Mutations in a nanobody designed against a DPANN signal peptidase I

The target surface covered by the binder brings together a helical stretch near the N terminus, several strands with their neighbouring loops, and the C-terminal end of the chain. The target is signal peptidase I from the DPANN group, possibly a single domain of it, and the binder is a 123-residue nanobody. All structures and binding effects described here are computed, and none is measured.

Target sequence: MNKIISGNINNDIKNNPKKNGWFMGHFMNDNSPFKNSDFEIKWGNHKKGIIKPILGLNKTAKTMSILISGKVLIKFTEEKEVILSKQGDYVFWGAGIYHGSEALTDAVTLTIRWPSIPNDQELFKK

Starting nanobody sequence: QVQLQESGGGLVQPGGSLRLSCAASGDIFRYYNMGWYRQAPGHQRELVAVKTINDDTGYTESVKGRFTISRDNARKMVYLQMNSLKPEDTAVYYCNAWLDDSSPNDAPDGDYWGQGTQVTVSS

Modelled complex:
Amino acid sequence: MNKIISGNINNDIKNNPKKNGWFMGHFMNDNSPFKNSDFEIKWGNHKKGIIKPILGLNKTAKTMSILISGKVLIKFTEEKEVILSKQGDYVFWGAGIYHGSEALTDAVTLTIRWPSIPNDQELFKK
Amino acid sequence: QVQLQESGGGLVQPGGSLRLSCAASGDIFRYYNMGWYRQAPGHQRELVAVKTINDDTGYTESVKGRFTISRDNARKMVYLQMNSLKPEDTAVYYCNAWLDDSSPNDAPDGDYWGQGTQVTVSS
Repeated sequence: MNKIISGNINNDIKNNPKKNGWFMGHFMNDNSPFKNSDFEIKWGNHKKGIIKPILGLNKTAKTMSILISGKVLIKFTEEKEVILSKQGDYVFWGAGIYHGSEALTDAVTLTIRWPSIPNDQELFKK
Repeated sequence: QVQLQESGGGLVQPGGSLRLSCAASGDIFRYYNMGWYRQAPGHQRELVAVKTINDDTGYTESVKGRFTISRDNARKMVYLQMNSLKPEDTAVYYCNAWLDDSSPNDAPDGDYWGQGTQVTVSS
């Protein structure tokens, strides 16, 4: 049975804030048409000045982050940073790459990771 | 790593108020999203309120307008102000922290829970 669904992601985030902007992937309920293992997607709302330090990597998944609005700095090392400043600007990174970010303005990003598999994150501990 | 400790629970009459506090430790506390959950006997643990690192808030429908979550990053504290309490609010309340980049249901090192504080609303 094919299903047609429409909605607003910001409303979905407010109604299920623990998912933290993730709205597609392996972690969706079994009956959700958004459940899948091929990819996961996050709608990220960032307040100006929020810094996410370089703390984690994905062991197997690849990531693309796309700017919807605002300005975001994506950090990989002290010398490798990418500024996303125009709608549609993006950065891609492969598995095993530590990353962080800083919101230079209020900003919105769409982030895609693939594949969507449980327990793929590793945090820097030492 | 973050360690969490709740306080402020107790016995209160319907219509009353309580303020729960969650003290956190750890050198990276400000990078965590914070939330309150509750669990009544015979029920699954349910989300009550969330305060993200971006200062966004969310509440489960049954507490909207009655409960307020707040956080103080300098003091490493999270609060839940509970007003107009009802018998249905009786539960153990848990403070929770998780990193912003974590996918749901990834149980990584960055998903921490306190031990809980009892709230009882009875006449």

Residues are numbered sequentially along each chain, without an antibody numbering scheme. Every mutation is in the binder, and each variant is made from and compared with the template, meaning the best design so far.

The first variant carries Ser102Leu and Ser103Val in CDR3, the third binding loop. The starting design cannot be placed reliably on the target, so neither serine has defined contacts. For this variant, the predicted strength of binding grows. The backbone of Leu102 hydrogen-bonds to target Asn20, while Val103 rests against target Trp22 and Phe27 and makes a backbone hydrogen bond to target Gln121. A nonpolar side chain on these aromatic rings plausibly anchors the loop, although the two mutations cannot be credited separately. Both enter the template.

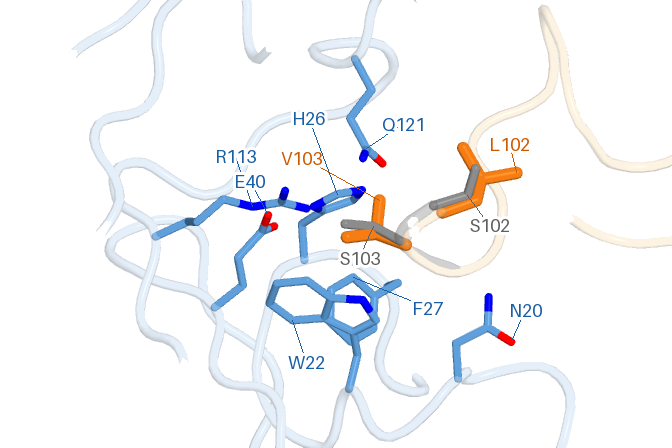
Ser102Leu and Ser103Val, with old side chains in gray, new ones in orange and target residues, including Asn20, Trp22, Phe27 and Gln121, in blue. Dashes in these pictures mark polar contacts in a single prediction; the text follows the consensus of the predictions, so the two can differ.

Asp27Tyr in CDR1 and Gly58Phe in CDR2 replace residues that have no consistent contact with the target. In the model, the pair seems to enhance affinity greatly. Tyr27 also makes no lasting contact, but Phe58 lies against target Asn15 and Pro17. Binder Val103 additionally packs on target Gln121, while binder Tyr37 leaves target Lys18 and binder Asp101 loses a salt bridge to target Lys42. Aromatic rings stack well on proline, which makes Phe58 the likelier contributor, though it is not tested alone. Both mutations are carried forward.

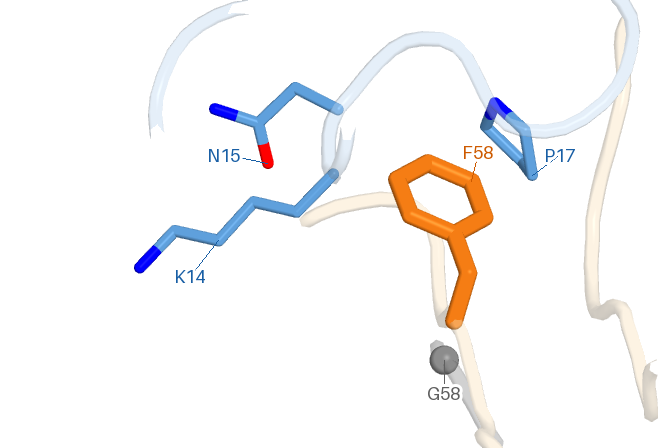
Gly58Phe with target Lys14, Asn15 and Pro17.

Ile53Met and Phe58Tyr both alter CDR2, where Ile53 touches target Ile50 and Phe58 covers target Asn15 and Pro17. With these mutations, affinity for the target is expected to decrease sharply. Met53 contacts target Lys52 instead of Ile50, and Tyr58 keeps only Pro17. Binder Asn54 loses its packing and hydrogen bond with target Lys47, and binder Leu102 loses its backbone hydrogen bond to target Trp22. The longer methionine or the added hydroxyl may disturb how CDR2 sits. The template stays as it is.

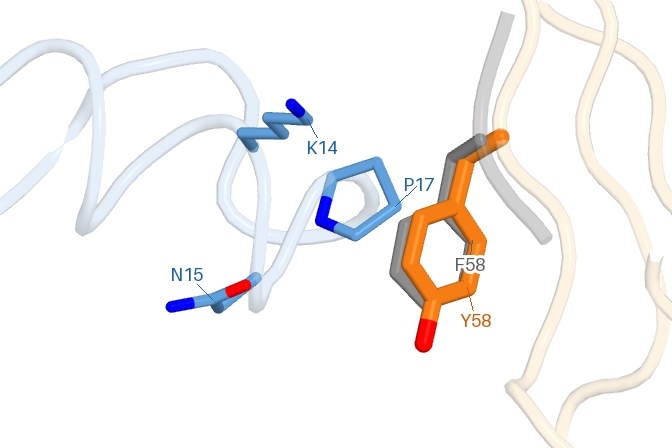
Phe58Tyr with target Lys14, Asn15 and Pro17.

Pro104Phe changes a CDR3 proline that nestles against target Lys19, Trp22 and Phe27. Following this mutation, the complex shows severely impaired binding in the prediction. The variant has no dependable binding position, so no new contacts can be assigned. Proline is compact and restricts the backbone, and phenylalanine probably both crowds this site and frees the loop from a useful shape. Pro104 is retained.

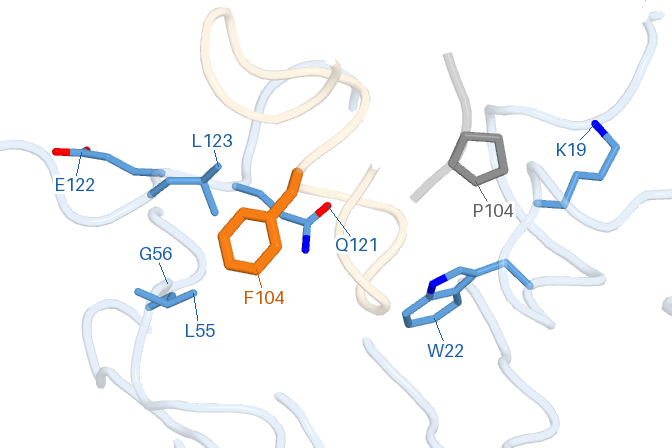
Pro104Phe, laid onto the earlier design's pose, with target residues including Lys19, Trp22 and Gln121.

Trp98Tyr and Asp101Asn come next, both in CDR3. Trp98 packs on target Lys18 and hydrogen-bonds to target Asn20, while Asp101 forms a salt bridge with target Lys52 and a backbone hydrogen bond to target Gln121. Together the mutations are predicted to hurt binding badly. Tyr98 touches Lys18 and Asn20, but its hydrogen bond goes to the backbone of target Pro17. Asn101 keeps the bond to Gln121 without the salt bridge, and binder Ile53 now touches Lys52. Removing a negative charge beside a lysine is a plausible cause, though the smaller ring may contribute. Neither mutation is kept.

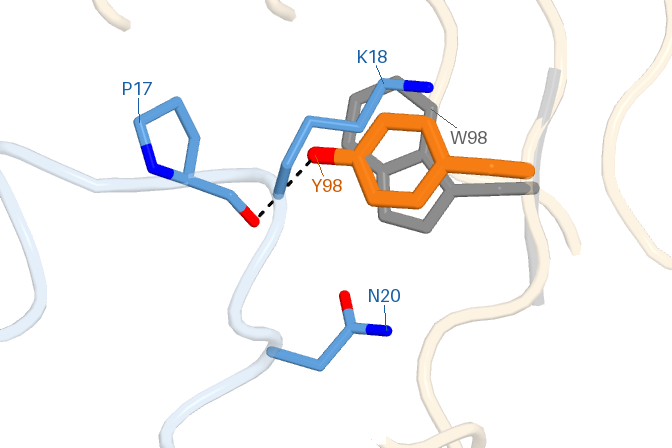
Trp98Tyr with target Pro17, Lys18 and Asn20.

Tyr31Trp enlarges a CDR1 residue lying on target Ile51 and Pro53, and Asp100Gly removes a CDR3 side chain. Asp100 forms salt bridges with target Lys42 and Lys52, packs on Lys52, and hydrogen-bonds through its backbone to target Asn20 and Lys42. For this variant, the computed strength of binding shrinks drastically. The model no longer settles on a binding position. Glycine offers the lysines no countercharge and makes the loop more flexible, while tryptophan may be too large for its site. Either could be responsible, and the template is unchanged.

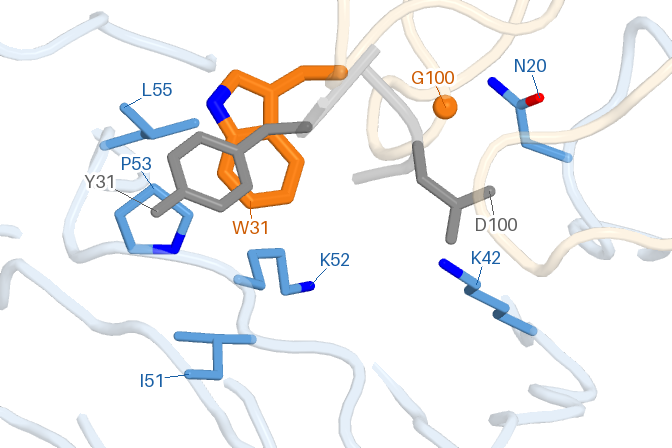
Tyr31Trp and Asp100Gly with target Asn20, Lys42, Ile51, Lys52, Pro53 and Leu55.

Tyr32Leu changes a CDR1 residue that has no regular partner on the target. The mutation seems to enhance predicted affinity. Leu32 has no such partner either, so the contacts do not explain the result, and an effect on the nanobody's own loop shape is only a possibility. Leu32 joins the template.

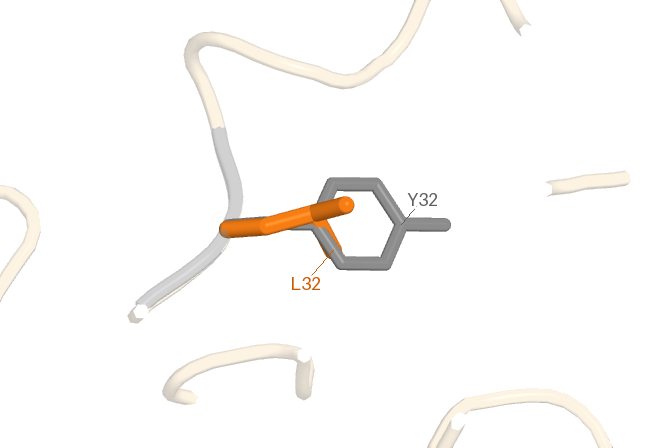
Tyr32Leu, with no target residue close enough to be drawn.

Val103Pro and Asn105Gly lie in CDR3. Val103 packs on target Trp22, Phe27 and Gln121 and makes a backbone hydrogen bond to Gln121, whereas Asn105 only grazes Phe27. With this pair, modelled affinity for the target decreases. Pro103 stays on the aromatic rings but loses Gln121, and Gly105 just brushes target Asn119. Binder Asp101 also loses its backbone bond to Gln121, although binder Leu102 now touches that residue. In CDR2, Ile53 leaves target Ile50 and Phe58 shifts from target Asn15 to Lys14. Proline has no backbone NH to donate, which may upset the pairing with Gln121, but the glycine could also matter. Neither mutation is adopted.

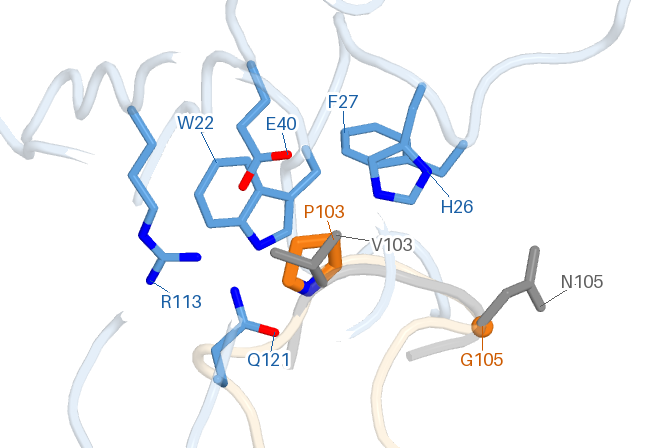
Val103Pro and Asn105Gly with target residues including Trp22, Phe27 and Gln121.

Leu99Asp replaces a CDR3 leucine that sits against target Leu55 and Leu123 and hydrogen-bonds through its backbone to target Asn20. Following this mutation, the modelled complex shows impaired binding. Asp99 preserves the backbone bond but touches neither leucine. Binder Leu102 loses its bond to target Trp22, and binder Val103 no longer packs on target Gln121. A short, charged side chain probably suits this nonpolar spot poorly, even on a surface with many lysines. The template keeps Leu99.

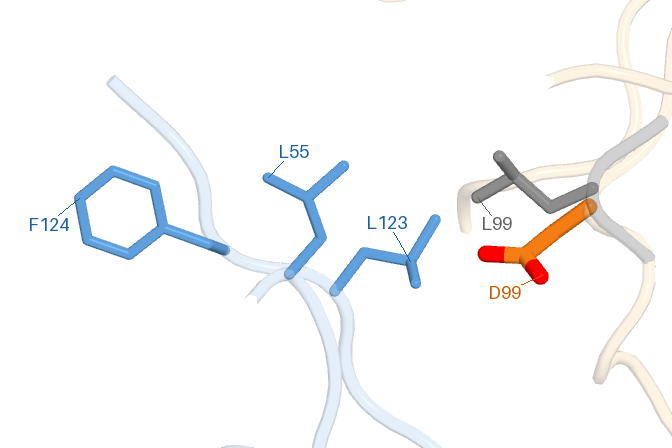
Leu99Asp with target Leu55, Leu123 and Phe124.

Leu99Phe and Asp100Lys alter the same leucine, on target Leu55 and Leu123, and the adjacent aspartate that pairs with target Lys42 and Lys52. The combination is predicted to do great harm to binding. The backbone hydrogen bonds at both positions survive, and Phe99 packs on target Leu123 and Phe124 but not Leu55. Lys100 reaches target Ile50 and hydrogen-bonds to target His46, and binder Asp101 gains packing on Lys52. However, the salt bridges from position 100 are gone, and a positive charge now lies close to Lys42. This reversal is the likelier cause, although the larger Phe99 is not excluded. The variant is set aside.

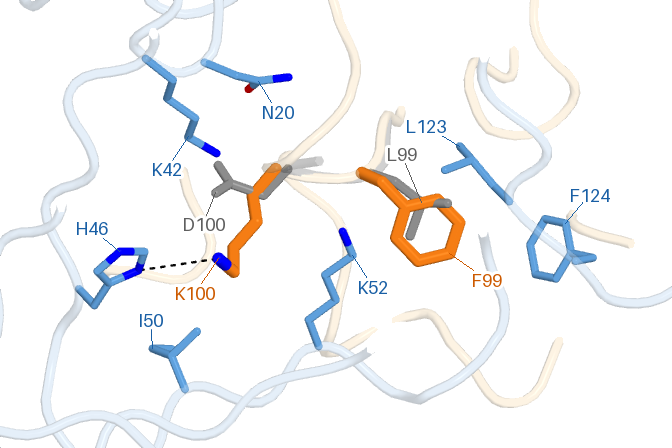
Leu99Phe and Asp100Lys with target residues including Lys42, His46, Lys52, Leu123 and Phe124.

Asp101Ala removes the carboxylate from a CDR3 residue that has a salt bridge to target Lys52 and a backbone hydrogen bond to target Gln121. For the Asp101Ala variant, the predicted strength of binding falls steeply. Ala101 retains only the backbone bond. Binder Asp100 loses its packing on Lys52 and its backbone bond to target Lys42, and binder Phe58 leaves target Asn15. This single mutation isolates position 101 and, in agreement with the earlier asparagine variant, suggests that its negative charge matters. Asp101 stays.

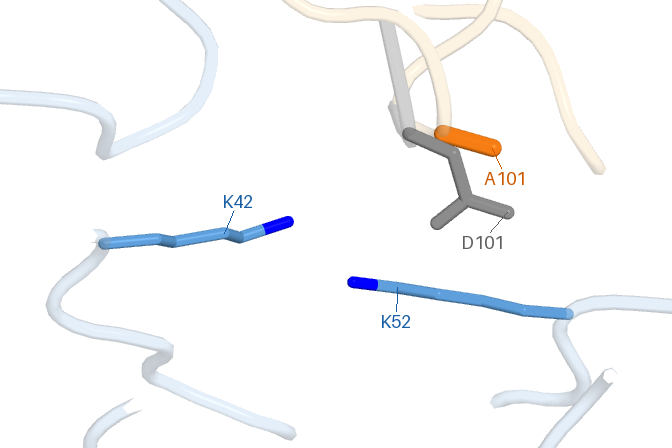
Asp101Ala with target Lys42 and Lys52.

Ile53Met returns, this time with Leu102Phe. Ile53 touches target Ile50, while Leu102 packs on target Leu123 and makes backbone hydrogen bonds to target Asn20 and Trp22. In the model, the pair seems to diminish affinity. Met53 again moves to target Lys52, and binder Asn54 again loses its bond to the backbone of target Lys47. Phe102 lies on target Gln121 and Leu123 without the backbone bonds. Binder Trp98 gains a bond to the backbone of target Lys18, but binder Phe58 and Val103 lose packing on target Asn15 and Gln121, respectively. The bulkier ring may pull the CDR3 backbone off its partners, adding to the disturbance in CDR2. The template is unchanged.

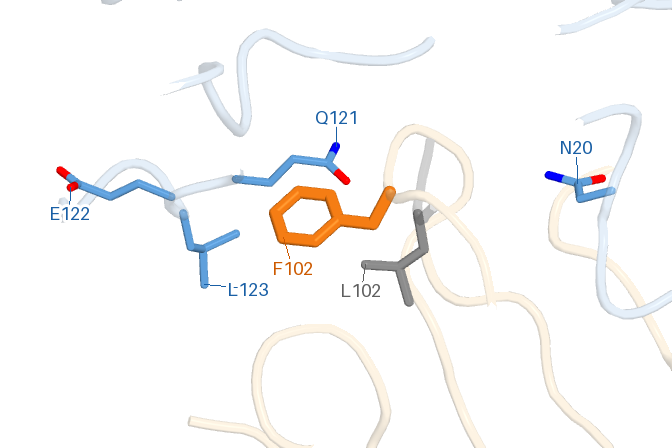
Leu102Phe with target Asn20, Gln121, Glu122 and Leu123.

Ile53Phe puts a ring at the position that touches target Ile50, and Ala107Arg lengthens a CDR3 residue with no persistent target contact. With these mutations, computed affinity for the target drops substantially. Phe53 packs on target Ile50 and Lys52, and Arg107 reaches target Gln121. Despite these additions, the hydrogen bonds from binder Asn54 to target Lys47 and from binder Leu102 to target Trp22 disappear. The Asn54 bond is lost with methionine and phenylalanine alike, suggesting that isoleucine helps position its neighbour. An extra positive charge may also be unwelcome near the target's lysines. Neither mutation is carried forward.

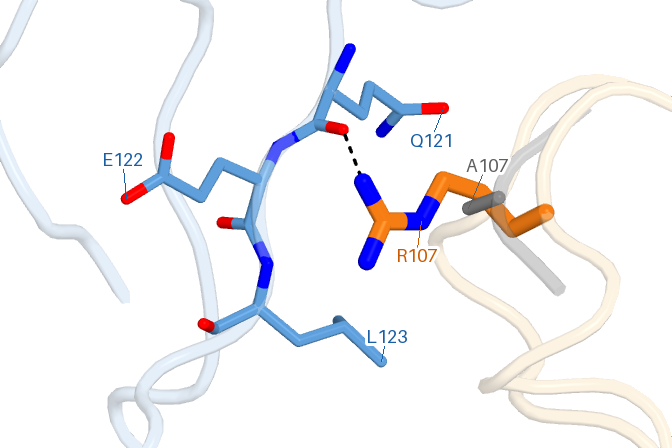
Ala107Arg with target Gln121, Glu122 and Leu123.

Val103Met and Asp111Gly both fall in CDR3, where Val103 rests on target Trp22, Phe27 and Gln121 and Asp111 forms a salt bridge with target Lys18. Following these mutations, the complex is predicted to show much weaker binding. Neither new residue holds on to the target. Binder Tyr31 leaves target Ile51, binder Phe58 leaves target Asn15, and binder Trp98 loses its bond to target Asn20. Binder Asp100 gains a bond to Asn20 and binder Ile53 touches target Lys52, apparently without compensating. Methionine may be too long for the valine site, and glycine cannot pair with lysine, but the effects are not separable. The template stands.

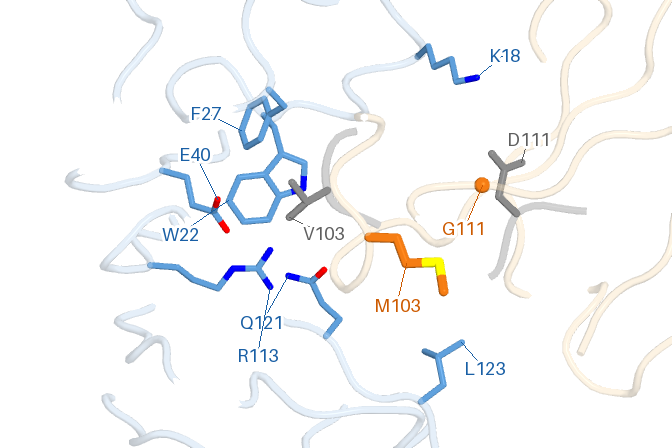
Val103Met and Asp111Gly with target residues including Lys18, Trp22, Phe27 and Gln121.

Met34Val changes a CDR1 residue with no lasting target contact, and Asp109Glu extends a CDR3 residue that touches target Phe124. Together they are predicted to help binding. Val34 likewise stays off the target. Glu109 packs on target Leu123, hydrogen-bonds to its backbone and forms a salt bridge with target Lys125, while binder Ile28 gains contact with target Leu55. The extra methylene probably brings the carboxylate within reach of the lysine, though an indirect contribution from Val34 remains possible. Both mutations enter the template.

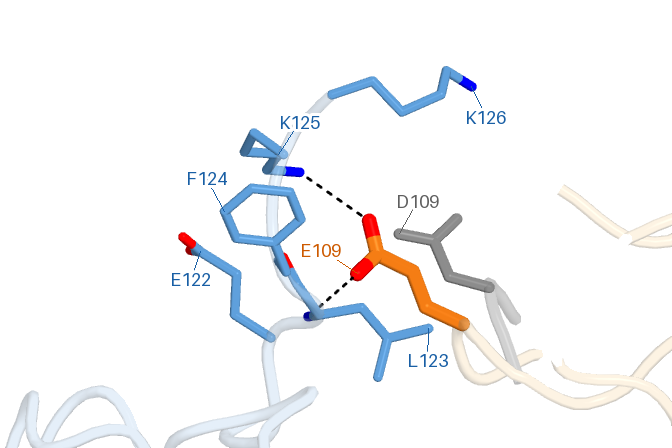
Asp109Glu with target Glu122, Leu123, Phe124, Lys125 and Lys126.

Val103Glu and Pro104Ala alter adjacent CDR3 residues that both lie on target Trp22 and Phe27. Val103 also packs on and hydrogen-bonds to target Gln121, and Pro104 touches target Lys19. For this variant, the expected strength of binding shrinks greatly. Glu103 contacts target Trp22, Arg113 and Gln121, but loses Phe27 and the backbone bond and forms no salt bridge. Ala104 keeps only Phe27. Binder Asp101 loses the backbone bond to Trp22 and the salt bridge to target Lys42 that it has in the current template. A charge beside the aromatic rings and the loss of proline's rigidity may both unsettle the loop. Neither mutation is kept.

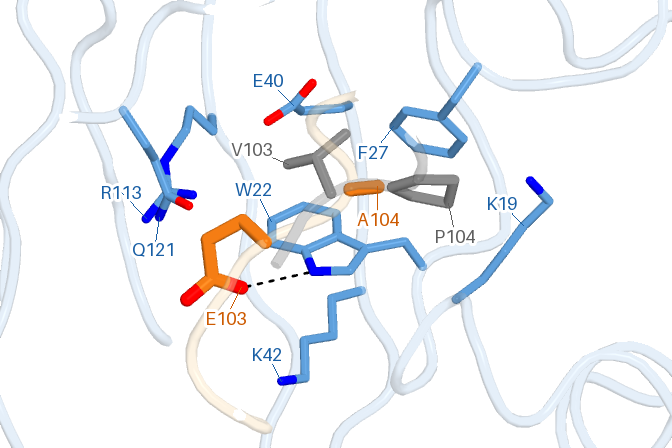
Val103Glu and Pro104Ala with target residues including Lys19, Trp22, Phe27, Arg113 and Gln121.

The best design overall is the template that results from Met34Val and Asp109Glu, and it also carries Asp27Tyr, Tyr32Leu, Gly58Phe, Ser102Leu and Ser103Val. It is predicted to bind far better than the starting nanobody, with a confidently modelled interface.

Final nanobody sequence: QVQLQESGGGLVQPGGSLRLSCAASGYIFRYLNVGWYRQAPGHQRELVAVKTINDDTFYTESVKGRFTISRDNARKMVYLQMNSLKPEDTAVYYCNAWLDDLVPNDAPEGDYWGQGTQVTVSS

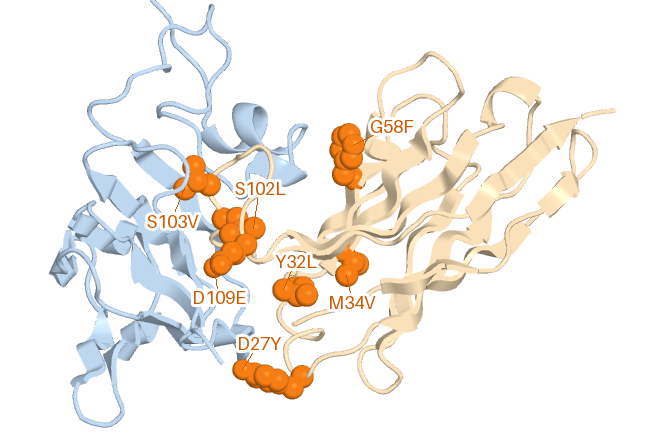
The whole final complex, with the target in pale blue, the binder in pale orange and side chains that differ from the start as orange spheres.

The predictions favor a binder whose CDR3 carries most of the interface and places acidic side chains opposite the target's lysines. Binder Asp100 and Asp101 pair with target Lys42 and Lys52, binder Asp111 with target Lys18, and binder Glu109 with target Lys125. The same loop supplies nonpolar packing, with Trp98 on target Lys18, Leu99 on target Leu123, and the compact Val103 and Pro104 on target Trp22 and Phe27. Leucine at binder position 102 is compatible with the backbone hydrogen bonds from residues 99 to 103 to target Asn20, Trp22, Lys42 and Gln121.

Outside CDR3, the favored arrangement has binder Phe58 over target Asn15 and Pro17, binder Tyr31 on target Ile51 and Pro53, and binder Ile53 on target Ile50, with its neighbour Asn54 bonded to the target backbone at Asn45 and Lys47. Single mutations argue most directly against removing the carboxylate at binder position 101, putting aspartate at 99, or replacing Pro104 with a bulky ring. Paired mutations, with less certainty, argue against losing the negative charge at 100 or 111, enlarging residue 53 or 102, and placing a long, charged or proline residue at 103.